# Nanobody edits against a DUF1840 protein

The target is a DUF1840 domain-containing protein from Chromatiales.

Target sequence, possibly a single domain: MIVTFHSKDYYPITMFGEAALQLIEKMGCTPKVPGAIYAEDVPQALWQLQQNLEDLPQDLTATVAAEAAEAQVSLHTRAVPLLEMLRGAAKKQHNISWD

Starting nanobody, numbered sequentially like the target: DVQLVESGGGLVQAGGSLRVSCAASGRNLGFALMGWFRQAPGKEREFVAAINWRRGTTYYADSVKGRFTISRDSAKNTVYLQMNSLKPEDTAVYYCAAGYLFIRGLYSLEDEYDYWGQGTQVTVSS

Structure prediction before any mutation:
């Protein structure tokens, strides 16, 4: 499944649905497609996404930490364009949607 | 629709202390990054200090480390800069700035800040 995120004045962001649903949940939204958030909720969604991407345990063993860190780095890397879309939408007061 | 208003600037003797404040008002105040920059006459604006609003972690330019302390009051959407052991080279206009996104390693870059205050003058006399 391919999910596309939209906001006015921003390029659409396309990603695989598994990653998209995880990011949507980490934004504090229901992890389902399609969906949307109003501009007034975008700053909180951006805050939540940042918190949930950064709050992984730092005290794991090398083996467990390597697996957890690799998964988090991959999802965080996929999140970068979405984080920037959310930043722009927060500043310009635009909605975000996905389908 | 966001406004950042600095206050607390003024004239102080070398070796003295001063605290400046920055209050955020308006809509969409969910900032993750707040910081202070300064610009002396004839120089480029430079990074002074930043705070990760969510975690409270603080960052400082080498030139102010150990002398300046950035802090926050989350209930008032206000950030502070306590400046101790002031030197004449600290004389500058101090600007408050806020951003929606915190990226580690990039907090010293002006492009990471979405809103800026008008600045408050700090003058350190010898």
């Amino acid at each position: 499944m391919i999910v596309t995120f939209h906001s006015k004045d921003y390029y659409p962001i396309t990603m695989f649905g598994e990653a998209a649903l995880q990011l949507i949940e980490k934004m504090g939204c229901t992890p389902k497609v399609p969906g949307a958030i109003y501009a007034e909720d975008v700053p909180q969604a951006l805050w939540q996404l940042q918190q949930n991407l950064e709050d992984l345990p730092q005290d794991l063993t090398a083996t467990v930490a390597a697996e957890a860190a690799e998964a988090q780095v991959s999802l965080h890397t996929r999140a970068v364009p979405l984080l920037e879309m959310l930043r722009g939408a927060a500043k310009k007061q635009h909605n975000i949607s996905w389908d | 629709d966001v406004q950042l208003v600095e206050s607390g600037g003024g004239l102080v003797q070398a070796g003295g202390s001063l605290r400046v404040s920055c209050a955020a008002s308006g809509r969409n105040l969910g900032f993750a990054l707040m910081g202070w920059f300064r610009q002396a006459p004839g120089k480029e604006r430079e990074f002074v200090a930043a705070i990760n609003w969510r975690r409270g972690t603080t960052y400082y330019a080498d030139s102010v480390k150990g002398r300046f302390t950035i802090s926050r009051d989350s209930a008032k959407n206000t950030v502070y800069l306590q400046m101790n052991s002031l030197k004449p080279e600290d004389t500058a206009v101090y600007y408050c700035a806020a951003g929606y996104l915190f990226i580690r390693g990039l907090y010293s870059l002006e492009d990471e800040y979405d809103y800026w205050g008008q600045g408050t003058q700090v003058t350190v006399s010898s």

All structures and binding effects are computed, not measured.

## 1. Leu101 to Ile

Leu101, in the nanobody's CDR3, lies against the target's Gln50, Leu83 and Arg87 and becomes isoleucine. Here the edit lowers predicted binding, so the starting design remains the running best. The variant has no reliable pose. Isoleucine branches nearer the backbone than leucine and may fit this helical surface less well.

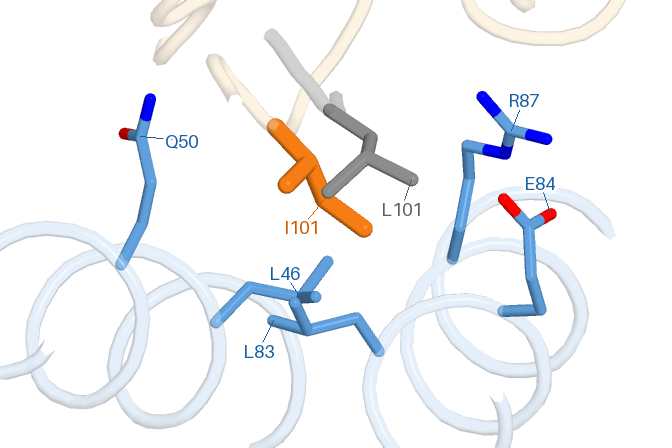
Leu101 to Ile near target Gln50, Leu83 and Arg87, with the old side chain gray, the new orange and target residues blue. In every panel, a dashed line is a polar contact in that particular model; the text follows the consensus of the predictions, so the two can differ.

## 2. Tyr100 to Met

Methionine replaces CDR3's Tyr100, which rests on target Leu46, Ala90 and Lys91 and hydrogen-bonds through its backbone to Gln50. With this edit, predicted binding comes out weaker than for the running best. No dependable pose emerges; a flexible chain may substitute poorly for tyrosine's flat ring.

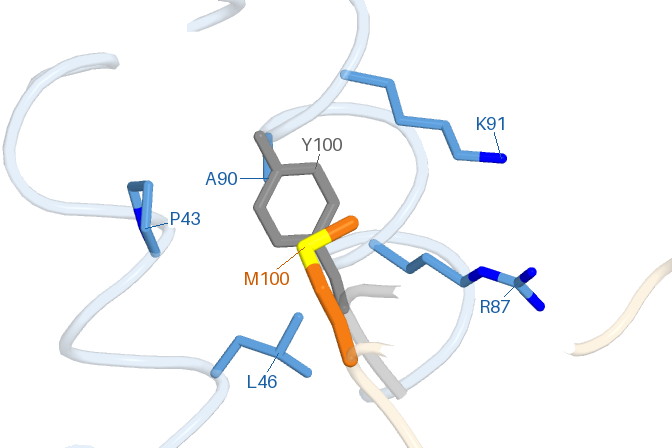
Tyr100 to Met beside target Leu46, Ala90 and Lys91.

## 3. Tyr100 to Asp

The same tyrosine, seated on target Leu46, Ala90 and Lys91, becomes aspartate. This variant's predicted affinity sinks below the running best. Its placement is uncertain, but a short, charged group probably suits the largely nonpolar patch badly, even with a lysine nearby.

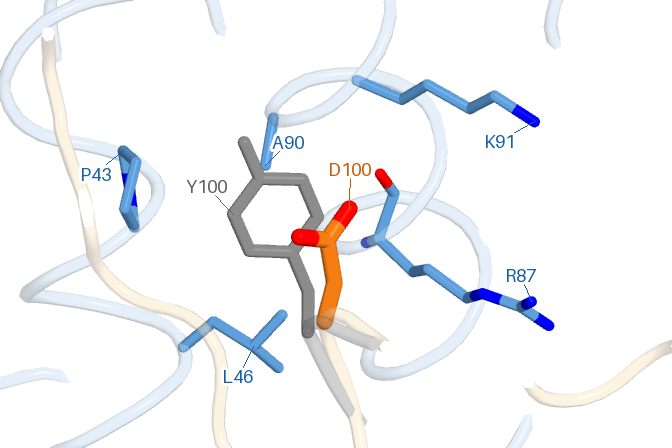
Tyr100 to Asp, overlaid on the earlier pose, near target Leu46, Ala90 and Lys91.

## 4. Arg54 to Ser

CDR2's Arg54, changed here to serine, lies along target Trp47 and Gln51 and forms salt bridges with target Glu54 and Asp55. The edit is a predicted loss for binding. The complex cannot be modelled with confidence, though serine is plausibly too short to reach Trp47 and Gln51.

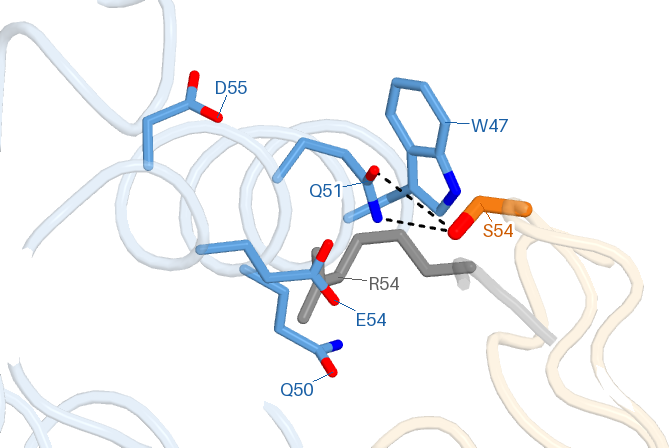
Arg54 to Ser with target Trp47, Gln51, Glu54 and Asp55.

## 5. Arg55 to Lys and Leu101 to Val

Lysine replaces CDR2's Arg55, which pairs with target Glu54 and Asp55, while valine replaces Leu101 against target Gln50, Leu83 and Arg87. Of the running best and this variant, the better predicted binder is the running best. The variant's pose is unresolved. Valine shares isoleucine's early branch and may fit poorly too, but the lysine could also contribute.

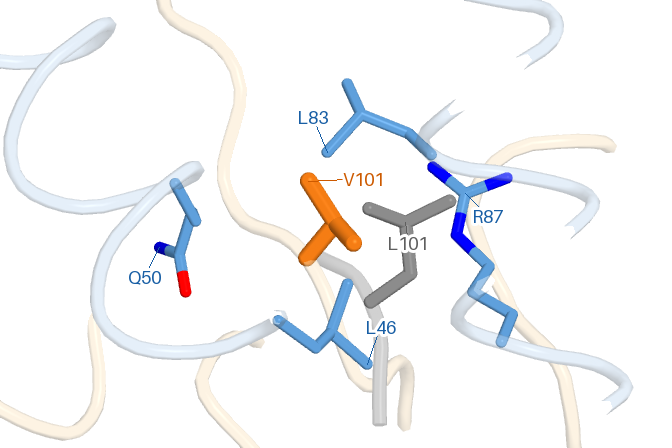
Leu101 to Val near target Gln50, Leu83 and Arg87.

## 6. Tyr100 to Trp and Phe102 to Arg

Tyr100, on target Leu46, Ala90 and Lys91, becomes tryptophan, and Phe102 becomes arginine. Both original residues hydrogen-bond through their backbones to target Gln50. Set against the running best, the variant is predicted to bind worse. It finds no convincing pose; either the larger ring or the new charge might disturb this stretch of CDR3.

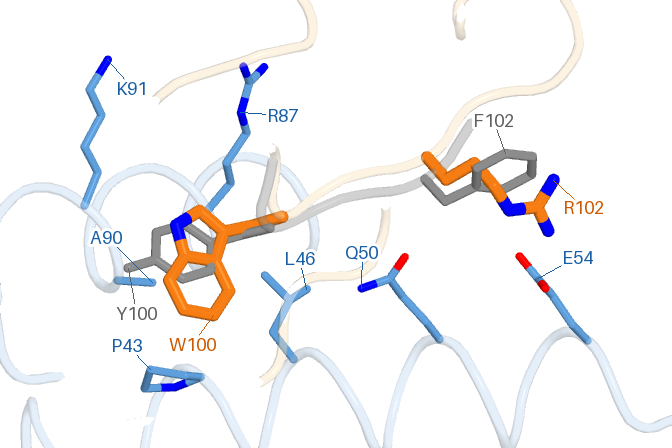
Tyr100 to Trp and Phe102 to Arg, overlaid on the earlier pose, near target Leu46, Gln50, Ala90 and Lys91.

## 7. Asn52 to Ser

Asn52 in CDR2, which only grazes target Glu54, becomes serine. Here the edit reduces computed binding. No trustworthy pose results, and so slight an original contact does not explain the loss.

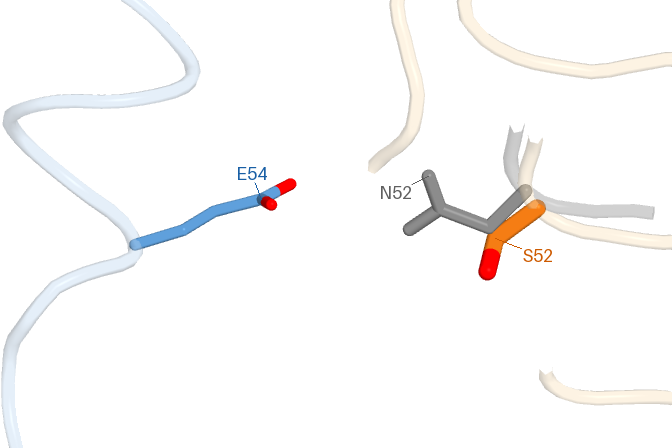
Asn52 to Ser beside target Glu54.

## 8. Arg54 to Leu and Tyr115 to His

Leucine replaces Arg54, which meets target Trp47, Gln51, Glu54 and Asp55. Histidine replaces CDR3's Tyr115, hydrogen-bonded to the backbone of target Lys91. With these edits, modelled binding is weaker than for the running best, and the pose is in doubt. Leucine has no polar tip and histidine is shorter than tyrosine, so either could forfeit a polar contact.

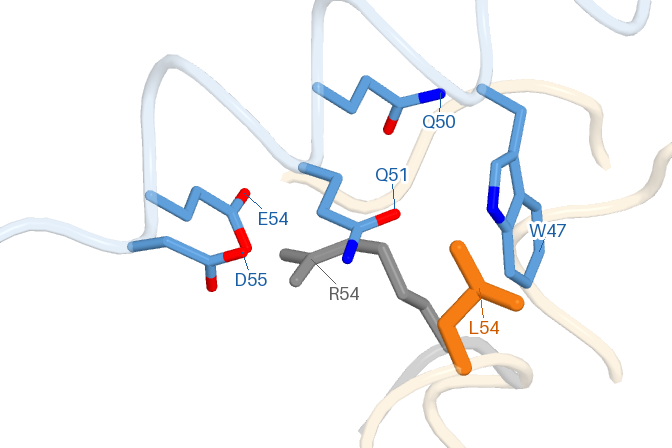
Arg54 to Leu, overlaid on the earlier pose, with target Trp47, Gln51, Glu54 and Asp55.

## 9. Asp111 to Pro and Asp114 to Ser

In CDR3, Asp111 makes a backbone hydrogen bond to target Arg87 and becomes proline. Asp114, salt-bridged to that arginine and touching target Lys91, becomes serine. The variant's expected affinity falls below the running best, with no settled pose. Removing negative charge beside basic residues is a plausible cause, as is proline's constraint on the loop.

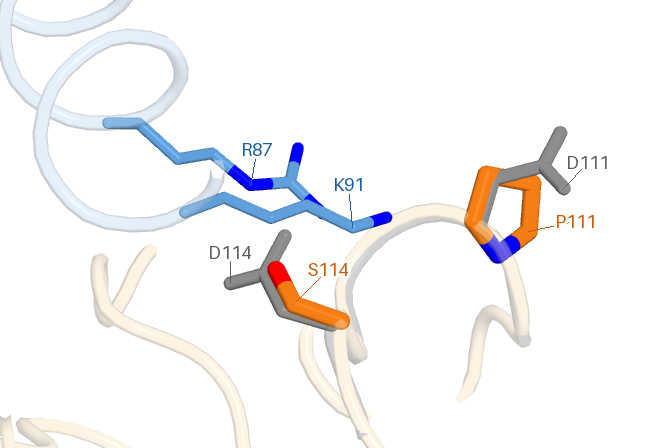
Asp111 to Pro and Asp114 to Ser, overlaid on the earlier pose, near target Arg87 and Lys91.

## 10. Ala32 to Pro and Gly99 to Ser

CDR1's Ala32, which brushes target Trp47 and Gln50, becomes proline, and CDR3's Gly99, which has no lasting target contact, becomes serine. The pair is a predicted loss for binding. The variant cannot be placed reliably, and the original contacts offer no explanation.

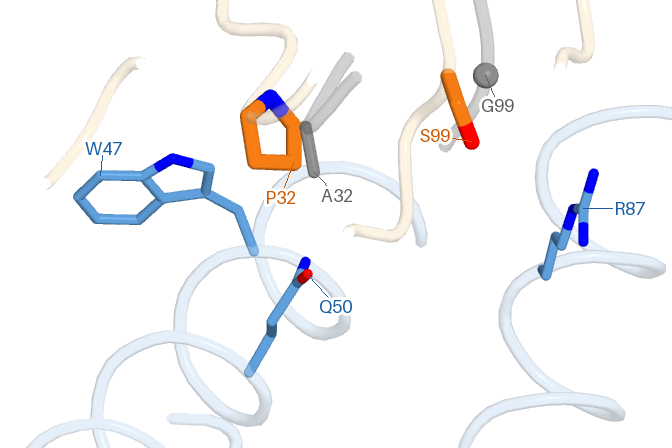
Ala32 to Pro and Gly99 to Ser near target Trp47, Gln50 and Arg87.

## 11. Tyr100 to Lys

Lysine takes the place of Tyr100 on target Leu46, Ala90 and Lys91. Between this variant and the running best, the predictions prefer the running best. The new pose is unclear. Lysine gives up the ring and may be repelled by target Lys91 and Arg87.

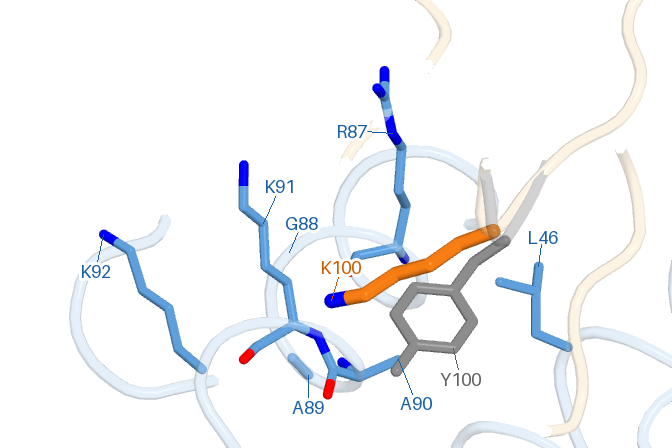
Tyr100 to Lys, overlaid on the earlier pose, near target Leu46, Arg87, Ala90 and Lys91.

## 12. Tyr100 to Phe

Tyr100 becomes phenylalanine, keeping the ring that contacts target Leu46, Ala90 and Lys91 but shedding its hydroxyl. Compared with the running best, computed binding is worse, again without a credible pose. The ring alone seems insufficient, although the original contacts do not show why the hydroxyl should matter.

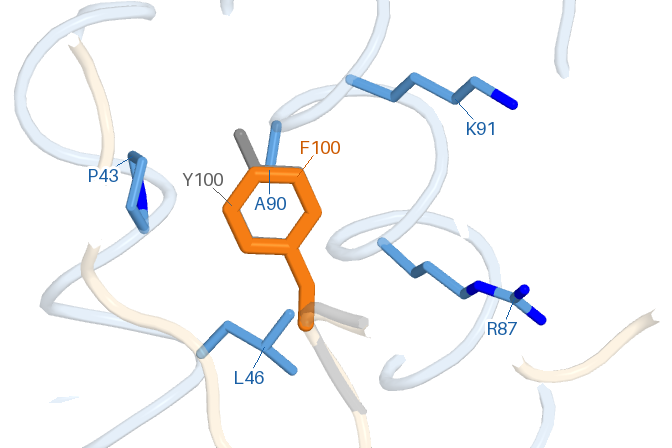
Tyr100 to Phe beside target Leu46, Ala90 and Lys91.

## 13. Gly30 to Leu

Gly30 in CDR1, only marginally in contact with target Trp47, becomes leucine. Here the edit greatly raises predicted binding, and the variant becomes the running best. Leu30 nestles against target Pro43 and Trp47, probably burying nonpolar helix surface that glycine, with no side chain, leaves uncovered. Elsewhere, the nanobody's Arg54 gains contact with target Gln50, and its Leu101 with target Glu84. Its Glu112 also approaches Glu84, a potentially repulsive pairing that is apparently outweighed.

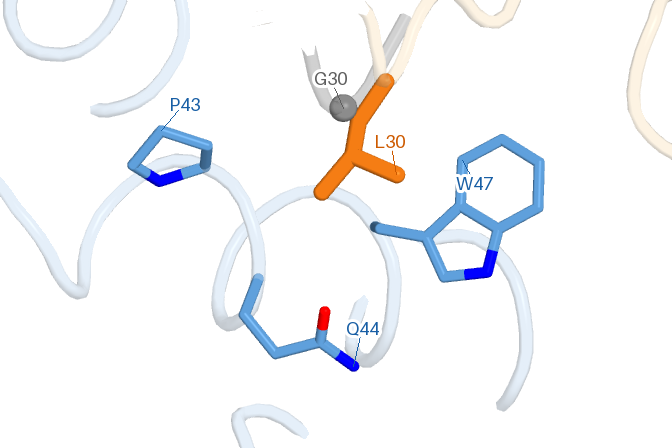
Gly30 to Leu with target Pro43, Gln44 and Trp47.

## 14. Asn28 to Asp and Asp114 to Leu

With Leu30 carried forward, CDR1's Asn28, resting on target Pro43, becomes aspartate. Leucine replaces Asp114, which lies against target Arg87 and Lys91, salt-bridging the former and making a backbone hydrogen bond to the latter. With these edits, predicted binding comes out far weaker than for the running best. No firm pose is found. The lost salt bridge may be responsible, but so may the new charge against Pro43.

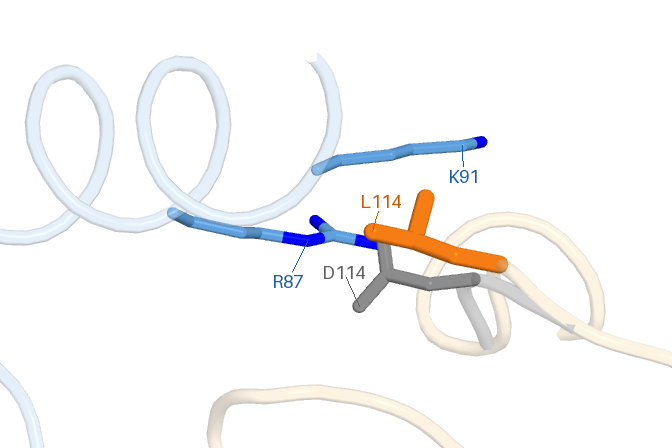
Asp114 to Leu, overlaid on the earlier pose, near target Arg87 and Lys91.

## 15. Leu101 to Arg

Leu101, now touching target Gln50, Leu83, Glu84 and Arg87, becomes arginine. This variant's predicted affinity drops far below the running best, and its pose is indeterminate. Although Glu84 offers an opposite charge, a long cation probably fits badly beside Leu83 and Arg87. Together with the isoleucine result, this suggests a site sensitive to shape.

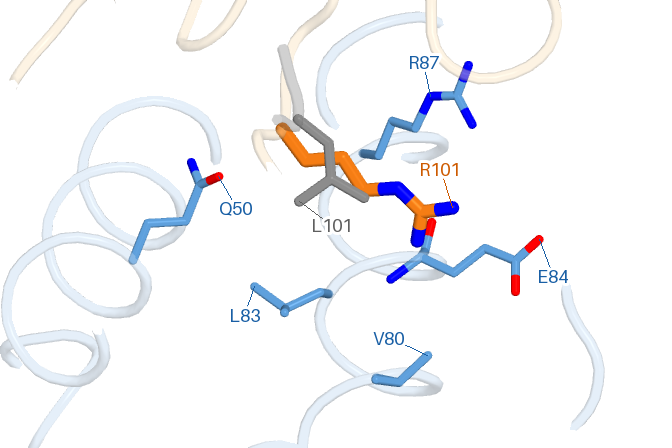
Leu101 to Arg among target Gln50, Leu83, Glu84 and Arg87.

## 16. Ala32 to Pro and Arg54 to Gln

Proline replaces Ala32, which skims target Trp47 and Gln50. Glutamine replaces Arg54, which in the running best lies against target Trp47, Gln50 and Gln51 without its original salt bridges. The pair is a predicted gain for binding, and both edits are kept.

Pro32 now sits against target Trp47, while Gln54 touches Trp47 and Gln51 and hydrogen-bonds to the Trp47 backbone. The nanobody's Leu101 and Glu112 lose their contacts with target Glu84, and its Asp114 loses the backbone bond to target Lys91. Proline's ring plausibly suits the tryptophan, and glutamine combines reach that serine lacks with a polar tip that leucine lacks. Neither edit can be credited alone. Pro32 also appears in the weaker variant 10, so its effect there may be masked by Ser99 or altered by the absence of Leu30.

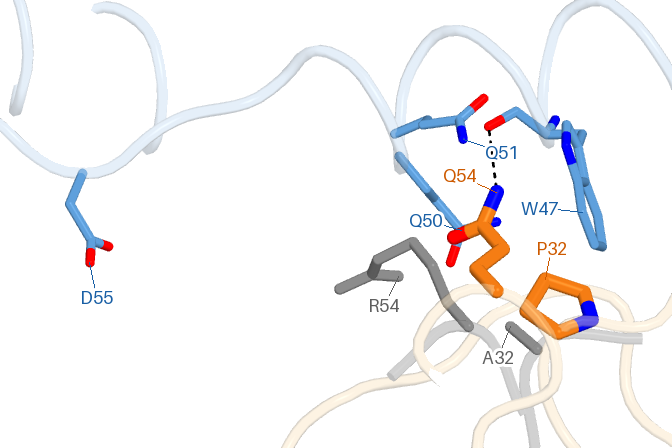
Ala32 to Pro and Arg54 to Gln near target Trp47, Gln50 and Gln51.

## What the target favors

The best design overall carries Gly30 to Leu, Ala32 to Pro and Arg54 to Gln. It is predicted to bind far better than the starting nanobody, with moderate confidence in the modelled interface.

Final sequence: DVQLVESGGGLVQAGGSLRVSCAASGRNLLFPLMGWFRQAPGKEREFVAAINWQRGTTYYADSVKGRFTISRDSAKNTVYLQMNSLKPEDTAVYYCAAGYLFIRGLYSLEDEYDYWGQGTQVTVSS

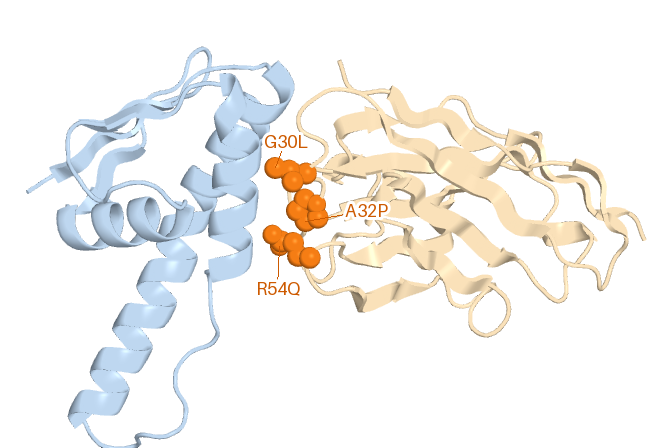
The final complex, with the target pale blue, the nanobody pale orange and side chains differing from the start as orange spheres.

The predictions favor nonpolar cover for the target's Pro43 and Trp47. Leucine at nanobody position 30, which finally touches target Gln44 as well, is the clearest gain. Proline at 32 and glutamine at 54 are favored together around Trp47, so position 54 need not be charged.

In CDR3, the predictions favor keeping Tyr100, finally against target Pro43, Ala90 and Lys91, and Leu101 against target Gln50, Leu83 and Arg87. The nanobody's backbone holds target Gln50 through positions 100 and 102, and target Arg87 through 111 and 112. An acidic residue at 114 complements Arg87, although its contribution is never tested alone.

The predictions disfavor charge at 100 or 101, even close substitutes such as Phe100 and Ile101, and serine at 52 or 54. These losing variants lack reliable poses, so the reasons for avoiding them remain inferences.